# Minibinder mutations against a DUF1491 family protein

The target is a DUF1491 family protein from Aristophania vespae.

Target sequence: MAYGLKAGLWVRATLRRFNQNGDSALIVKKGDENAGVIFILLTDQQQRSAILQETGHVWRRHNFEADSAHAYAEKIDSFFKKQIRFDPDLWIIEISVKNIDHPLETLLDTRKLAE

Starting binder, the first parent: MSEEEEKEIEENLKEILENLSMMTLENKKKLYKRYKKRGGPKNFLPKKLQEKFLQLVEESIKKQ

Predicted complex (target, then binder):
């Protein structure tokens, strides 16, 4: 069994860190405190969106092509409706960023501790 | 709506309030405008949570 932070602890520590750095970060959907898979909704100043998905040791990025804030919102809603149907225990947090093209996932740790 | 669903929504709202307490006034206002501009609450959340989300953000702004 891999040793790591519980989902709820990781989420709250991460949100505190981003808010203290002046970014807007919040829980959108609470998941299972122990093992809920974590999704991060990124929204930038142009109202574009991307999604980071926790997949063990890495964060998988999902990109969307859309021509308006509303179109991004529709794609995001469809994505999460599908994911929640498969796994109602998932977490969704939202972090505001300057530009979603910057690979925030390279700055995130994962819950699994390094050996 | 079941009692368990209401409890889950209430716990989710409590977490959102805690997150808002860590935000600057400027960031709360940006968050509010962003959600209003995109055409409302996120459709993948329970309806009651969607309805209360903007109210909580607005109330948090007014308290500062």
């Amino acid at each position: 069994m891999a040793y790591g932070l519980k989902a709820g602890l990781w989420v709250r520590a991460t949100l505190r860190r981003f808010n203290q750095n002046g970014d807007s970060a919040l829980i959108v959907k609470k998941g299972d405190e122990n093992a809920g898979v974590i999704f991060i909704l990124l929204t930038d100043q142009q109202q574009r969106s991307a999604i980071l998905q926790e997949t063990g040791h890495v964060w998988r990025r999902h990109n969307f092509e859309a021509d308006s804030a509303h179109a991004y919102a529709e794609k995001i809603d469809s994505f999460f409706k599908k994911q929640i149907r498969f796994d109602p225990d998932l977490w969704i947090i939202e972090i505001s960023v300057k530009n979603i093209d910057h690979p925030l996932e390279t700055l995130l740790d994962t819950r699994k501790l390094a050996e | 709506m079941s009692e368990e669903e209401e409890k889950e929504i209430e716990e989710n709202l409590k977490e959102i309030l805690e997150n808002l307490s860590m935000m600057t006034l400027e960031n709360k206002k940006k968050l509010y405008k962003r959600y209003k501009k995109r055409g409302g609450p996120k459709n993948f959340l329970p309806k009651k949570l969607q309805e209360k989300f903007l109210q909580l953000v607005e109330e948090s702004i007014k308290k500062q």

All structures and binding effects here are computed estimates that only experiments could confirm.

## Design 1: M23H+Y35K

M23H+Y35K is a large predicted regression from the parent. The parent's loop residue M23 rests against target L26, and its Y35, in helix 2, hydrogen-bonds to target E94. The variant has no reliable docked structure, so neither mutation can be singled out.

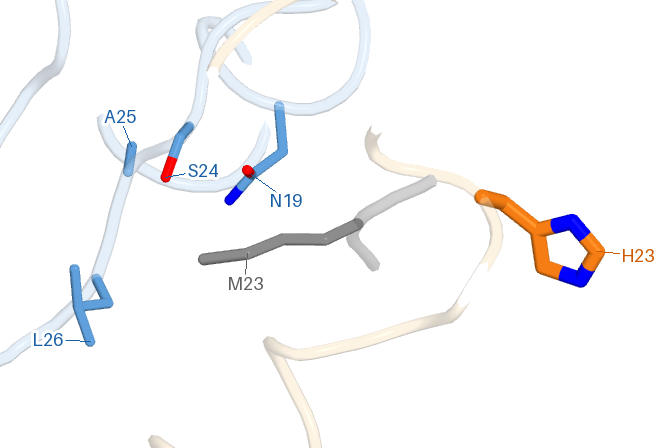
M23H overlaid on the parent's pose near target S24 and L26, with the old side chain gray, the new one orange and target residues blue. Only one of the repeated predictions is pictured each time, with dashes for its possible hydrogen bonds; the text follows the consensus of the predictions, so the two can differ.

## Design 2: M22S+K42N

Predicted binding for M22S+K42N is weaker than the parent's. Binder M22, in helix 1, lies against target R16 and N19, whereas serine only grazes N19. In the binder's loop, asparagine gives up K42's salt bridge to target E94 and most of its contact with V28. Either shortened side chain could be responsible.

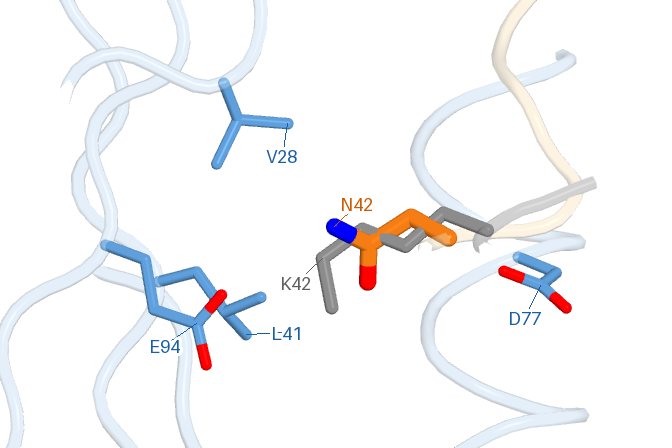
K42N with target V28, L41, D77 and E94.

## Design 3: N12D

With N12D in the sequence, affinity is expected to be much lower. Binder N12, in helix 1, hydrogen-bonds to the backbone of target V28 and K30. Aspartate has nearly the same shape but cannot donate a hydrogen bond, which may be why no dependable pose emerges.

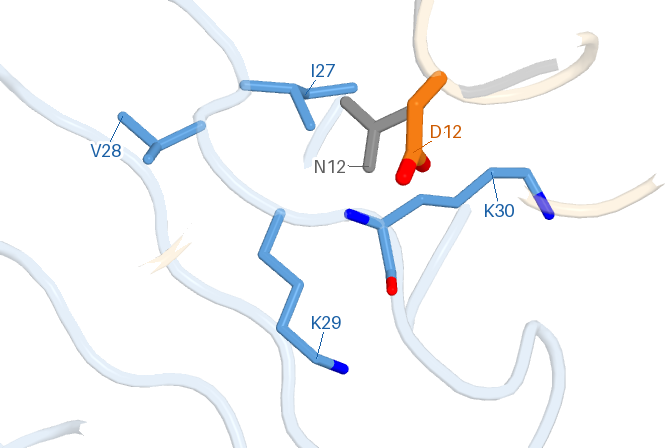
N12D overlaid on the parent's pose beside target V28, K29 and K30.

## Design 4: N19V+R34Y

For N19V+R34Y, the predicted verdict is strongly unfavorable. Binder N19, in helix 1, hydrogen-bonds to the backbone of target I27, while R34, in helix 2, forms a salt bridge with target E94. Valine's side chain cannot hydrogen-bond and tyrosine lacks the charge, but the pose is too uncertain to separate their effects.

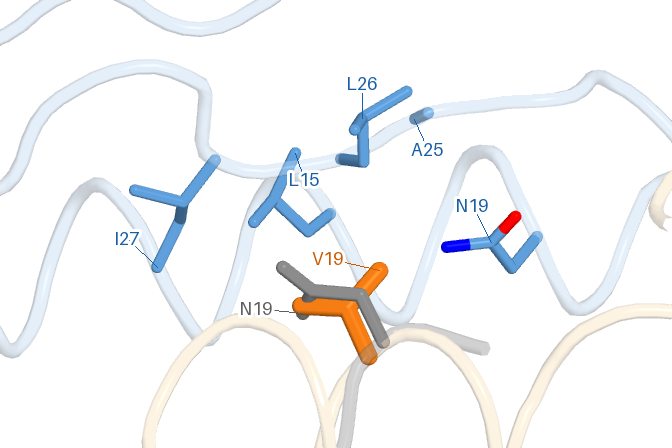
N19V with target A25, L26 and I27.

## Design 5: M22L

M22L brings essentially no predicted change from the parent, which stays in place. Leucine keeps methionine's contact with target N19 and loses the one with R16, so that contact appears dispensable.

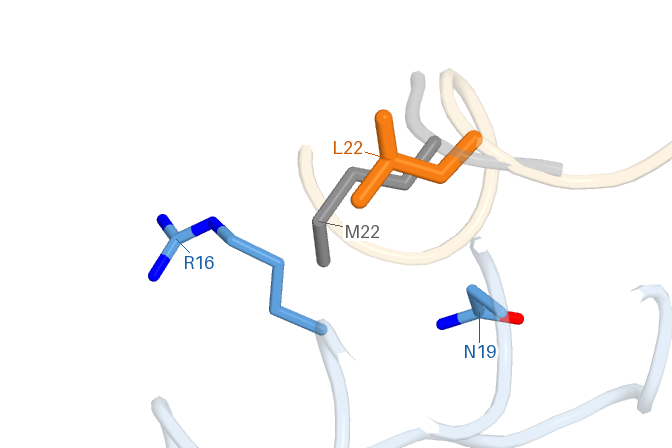
M22L with target R16 and N19.

## Design 6: E8Q+E51K

Modelled binding for E8Q+E51K is stronger than the parent's, making this the new parent. Binder positions 8, in helix 1, and 51, in helix 3, have no lasting target contact before or after, so contacts don't explain the gain. The binder's more positive charge or a change in its helices might contribute.

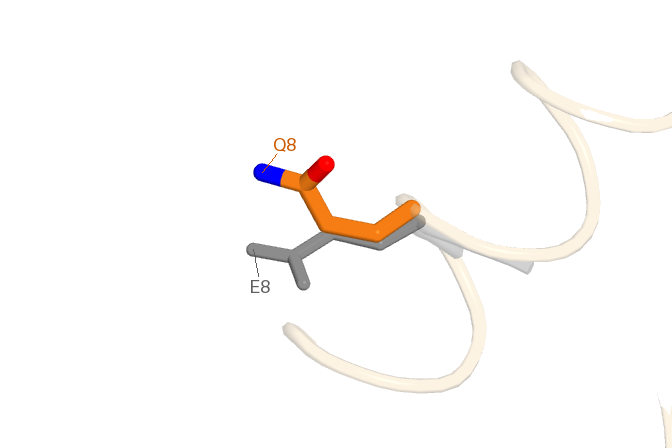
E8Q, with no target residue close enough to draw.

## Design 7: E15L+L31Q

Once E15L+L31Q is in, predicted affinity is lower. In helix 1, leucine keeps E15's contacts with target I27 and K30 and reaches W91, but loses the salt bridge to R12, which binder E18 picks up. In helix 2, Q31 still touches target L26, now setting a polar group against a hydrophobic one. Either mutation could carry the cost.

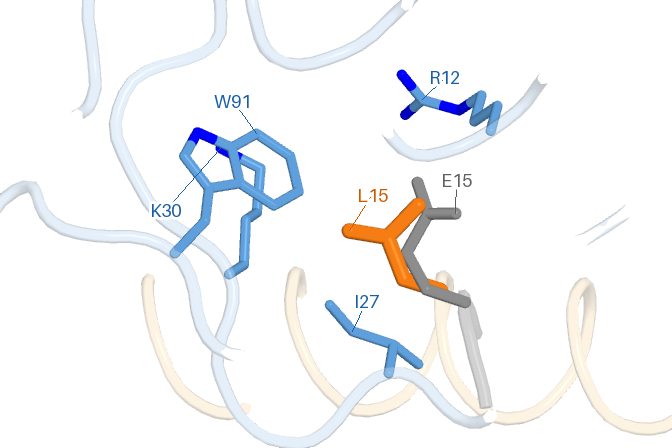
E15L with target R12, I27, K30 and W91.

## Design 8: N12D

On the current parent, the computed verdict for N12D is again strongly unfavorable. Binder N12 still hydrogen-bonds to the backbone of target V28 and K30, and aspartate again yields no trustworthy pose. The nearby target lysines K29 and K30 apparently cannot make an acid a substitute for the amide.

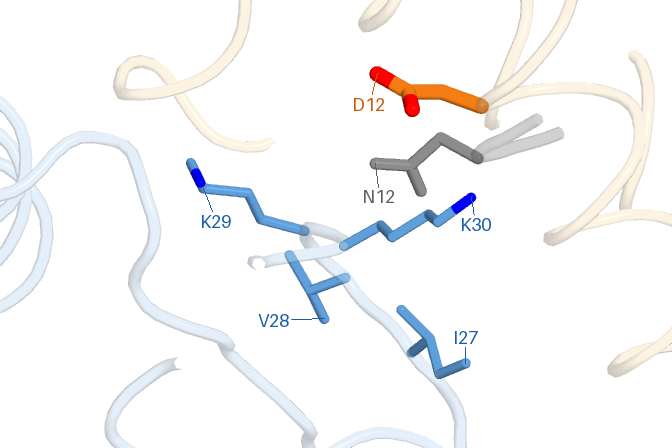
N12D with target I27, V28, K29 and K30.

## Design 9: L45F

L45F is modelled as a large step down from the parent. The binder's loop leucine touches target V28 and K29, but phenylalanine keeps only V28. Binder N12 also loses its contact with target K29 and its hydrogen bond to the K30 backbone, suggesting that the bulkier ring disturbs this neighboring anchor.

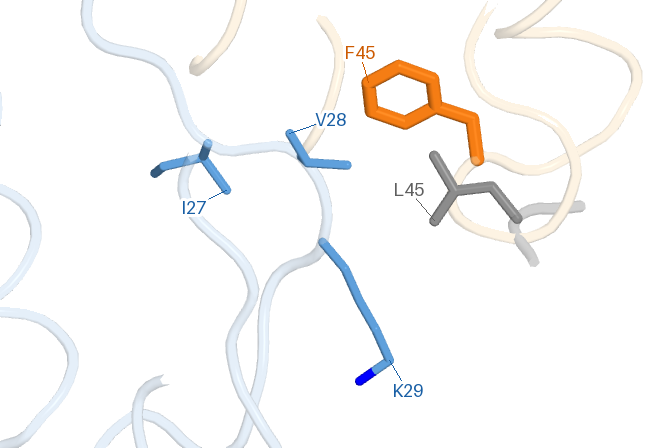
L45F with target I27, V28 and K29.

## Design 10: N19L+L31V

Binding for N19L+L31V is predicted to be far weaker than the parent's. Both binder positions normally touch target L26, and the variant cannot be placed with confidence. Leucine, like valine earlier, removes the side chain's ability to hydrogen-bond to the target I27 backbone, though again a second mutation clouds the cause.

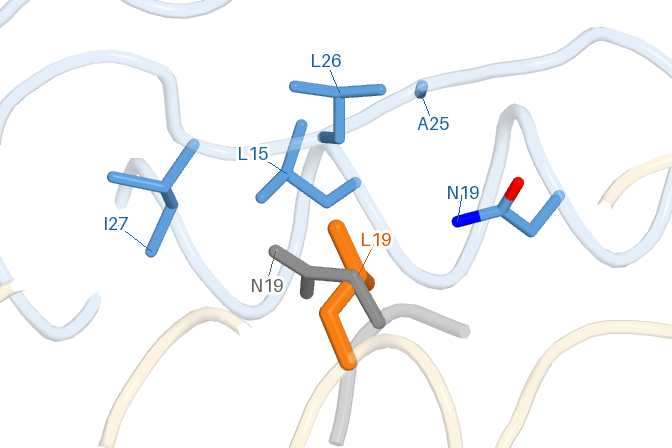
N19L with target A25, L26 and I27.

## Design 11: N19S

With N19S, expected affinity is higher, and this becomes the parent. Serine preserves the hydrogen bond to the target I27 backbone and the contact with L26, and also nestles against I27. Binder M22 gains target L15 and binder F53 gains V28, while M23 loses L26. A smaller hydrogen-bonding side chain may let helix 1 fit the target strand more snugly.

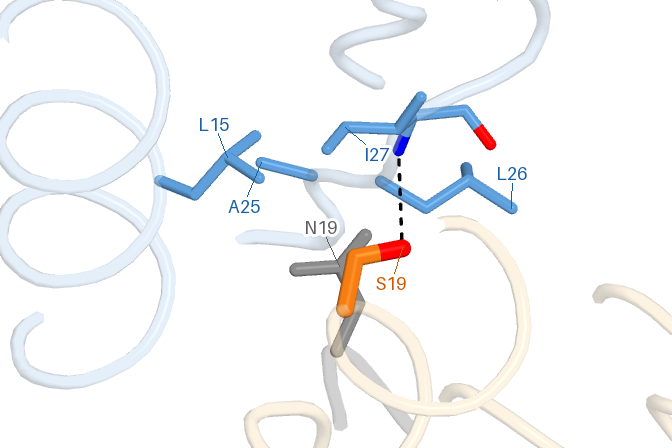
N19S with target L15, A25, L26 and I27.

## Design 12: N27Y+L45K

The prediction for N27Y+L45K is strongly unfavorable. The parent's N27, in helix 2, hydrogen-bonds to the backbone of target G22 and touches S24, while its L45 lies against target K29. Tyrosine may be too bulky, or lysine may be repelled by K29; without a credible pose, both remain guesses.

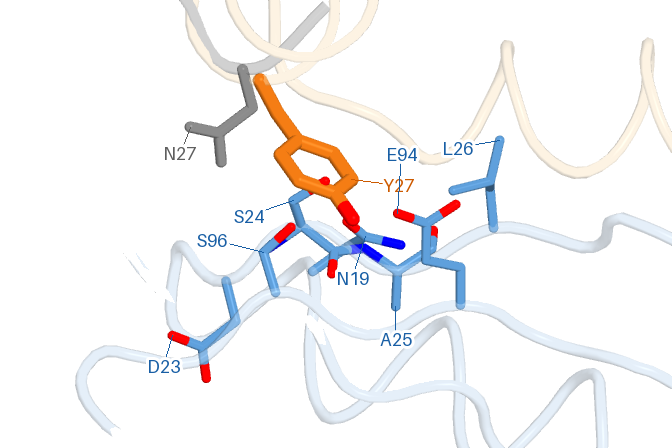
N27Y overlaid on the parent's pose near target D23, S24 and A25.

## Design 13: M23Q+F44T

M23Q+F44T marks a large computed decline from the parent. Binder Q23 adds hydrogen bonds to target S24 and the A25 backbone. However, the binder's loop residue F44 normally fills a largely hydrophobic patch including target V28, F80, I84 and I92, and threonine keeps only F80. Losing the ring is the likelier cause, although it is not tested alone.

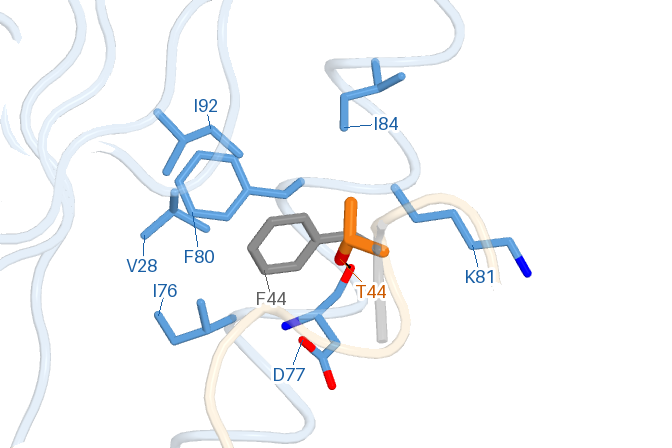
F44T with target V28, F80, I84 and I92.

## Design 14: K42P+N43G

Predicted binding for K42P+N43G is stronger than the parent's, so both mutations are carried forward. In this parent K42 only brushes target V28 and D77, whereas proline sits against V28. Binder N43 hydrogen-bonds to target D77, and glycine does so through its backbone. Binder R38 gains a salt bridge to target E94, while F44 loses target K81. Proline and glycine may favor a loop shape that fits here, but their contributions cannot be separated.

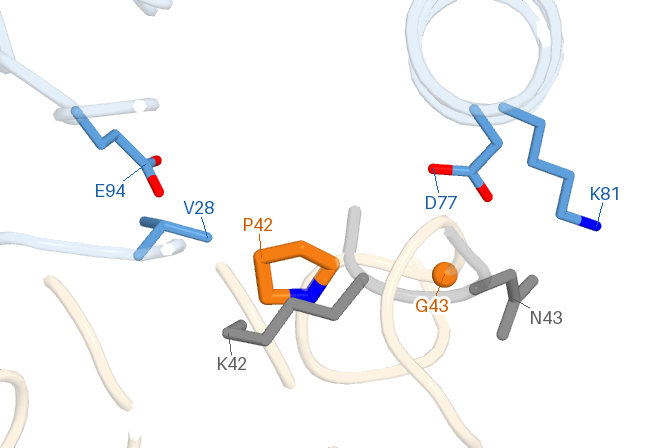
K42P+N43G with target V28, D77, K81 and E94.

## Design 15: L31V

With L31V, predicted affinity is about unchanged, and the parent is retained. Valine touches target L26 just as leucine does, while binder R38 switches its salt bridge from target E94 to D77. This tolerance points to N19L as the main problem in design 10, although the parent differed.

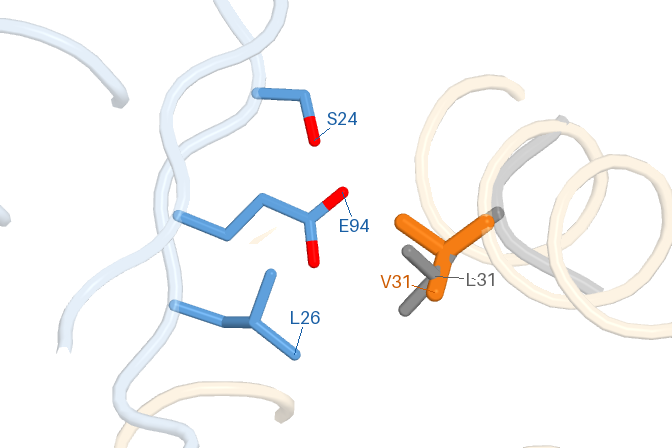
L31V with target S24, L26 and E94.

## Design 16: M23F+G43L

For M23F+G43L, the modelled verdict is neutral, so neither is kept. Binder F23 lies across target N19, S24, A25 and L26, which methionine only skims, and L43 retains the backbone hydrogen bond to target D77. Meanwhile, binder N27 loses its bond to the target G22 backbone and S19 loses its side-by-side contact with I27. Gains and losses may cancel, and glycine seems not to be essential at 43.

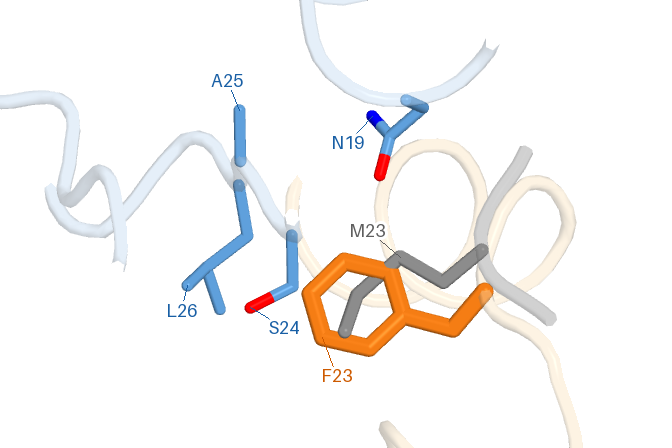
M23F with target N19, S24, A25 and L26.

## Design 17: Y35E+F44M

Y35E+F44M is a large predicted regression from the parent. Binder Y35's hydrogen bond to target E94 gives way to a glutamate close to that same negative charge. Binder M44 keeps only target V28, leaving I76, D77, F80 and I92 behind. Charge repulsion and a poorly filled patch are both plausible causes.

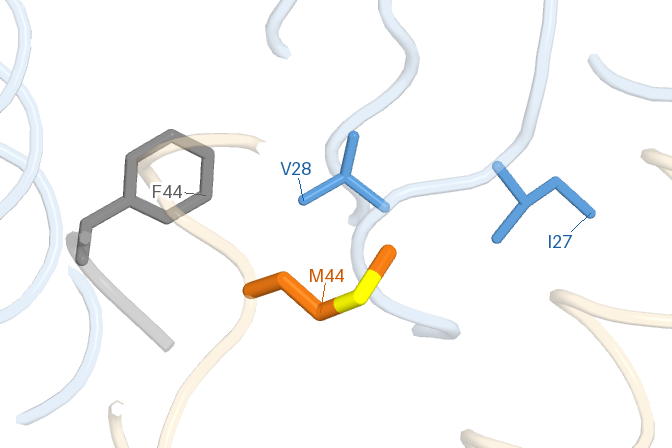
F44M near target I27 and V28, with the old binder overlaid on the new pose.

## Design 18: E11F+R38L

Computed binding for E11F+R38L is about level with the parent's, and neither mutation is adopted. In helix 1, F11 rests on target K30, which glutamate hardly reaches. In helix 2, L38 trades arginine's salt bridge to target E94 and contact with A73 for contacts with A69 and H70. That bridge seems replaceable, at least in this combination.

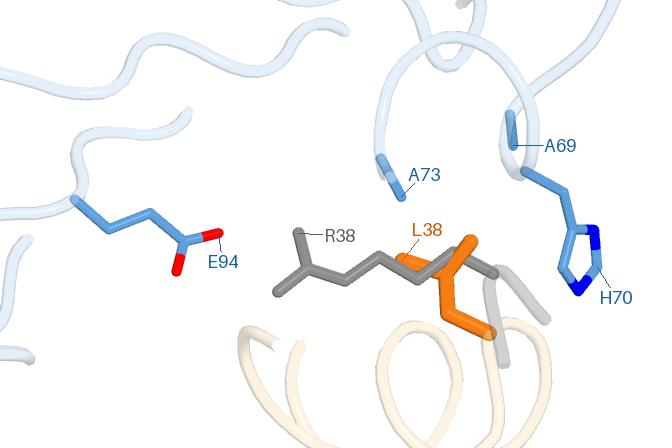
R38L with target A69, H70, A73 and E94.

## Design 19: S19D+L45K

Once S19D+L45K is in, affinity is expected to be much lower. Binder D19 still hydrogen-bonds to the target I27 backbone but loses serine's close fit against that residue. Binder K45 leaves target V28 and K29 for a salt bridge with D77, and binder P42 and F44 also lose V28. The displaced loop could explain the drop, as could a charge beside hydrophobic target L26.

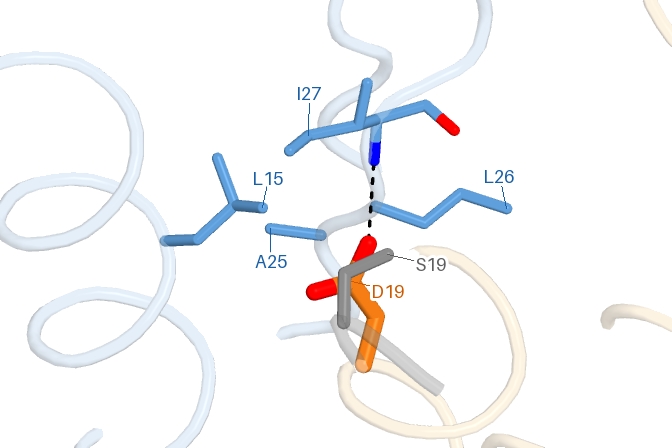
S19D with target L15, A25, L26 and I27.

## What the predictions favor against this target

The best design is design 14, which carries E8Q+N19S+K42P+N43G+E51K. It is predicted to bind far better than the starting binder, with a confidently modelled interface.

Its sequence: MSEEEEKQIEENLKEILESLSMMTLENKKKLYKRYKKRGGPPGFLPKKLQKKFLQLVEESIKKQ

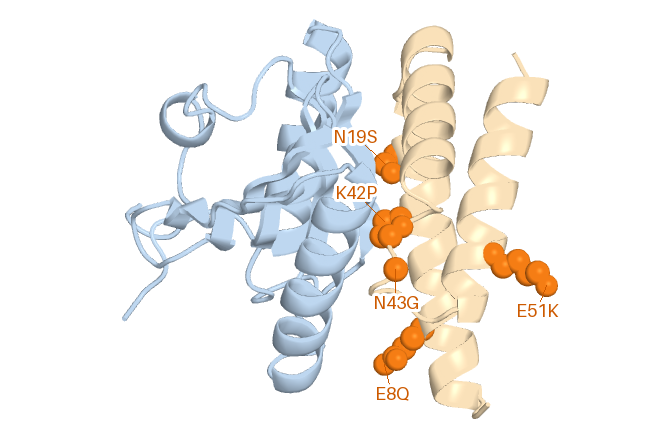
The whole final complex, with the target pale blue, the binder pale orange and side chains that differ from the start as orange spheres.

The predictions favor neutral polar side chains that hydrogen-bond to the target backbone from I27 to K30: asparagine at binder position 12 and the smaller serine at 19. They also favor hydrophobic cover of target L26 and V28, with leucine or valine at binder 31, leucine at 45, and phenylalanine at 44 reaching toward target F80 and I92.

In the binder's loop, P42 with G43 is favored, meeting target V28 and D77. The best model also pairs binder R34 and Y35 with target E94, binder E15 with target R12, and binder N27 with the target G22 backbone, though none of these is tested alone. Binder positions 11, 22, 23, 38 and 43 look more forgiving, and Q8 with K51 is predicted to help without steady target contact.

The clearest things to avoid are aspartate at binder 12 and phenylalanine at 45. Paired mutations also argue, less firmly, against hydrophobic or acidic residues at 19, charges at 35, lysine at 45 and removing the ring at 44. Extra contacts or new salt bridges do not by themselves improve predicted binding.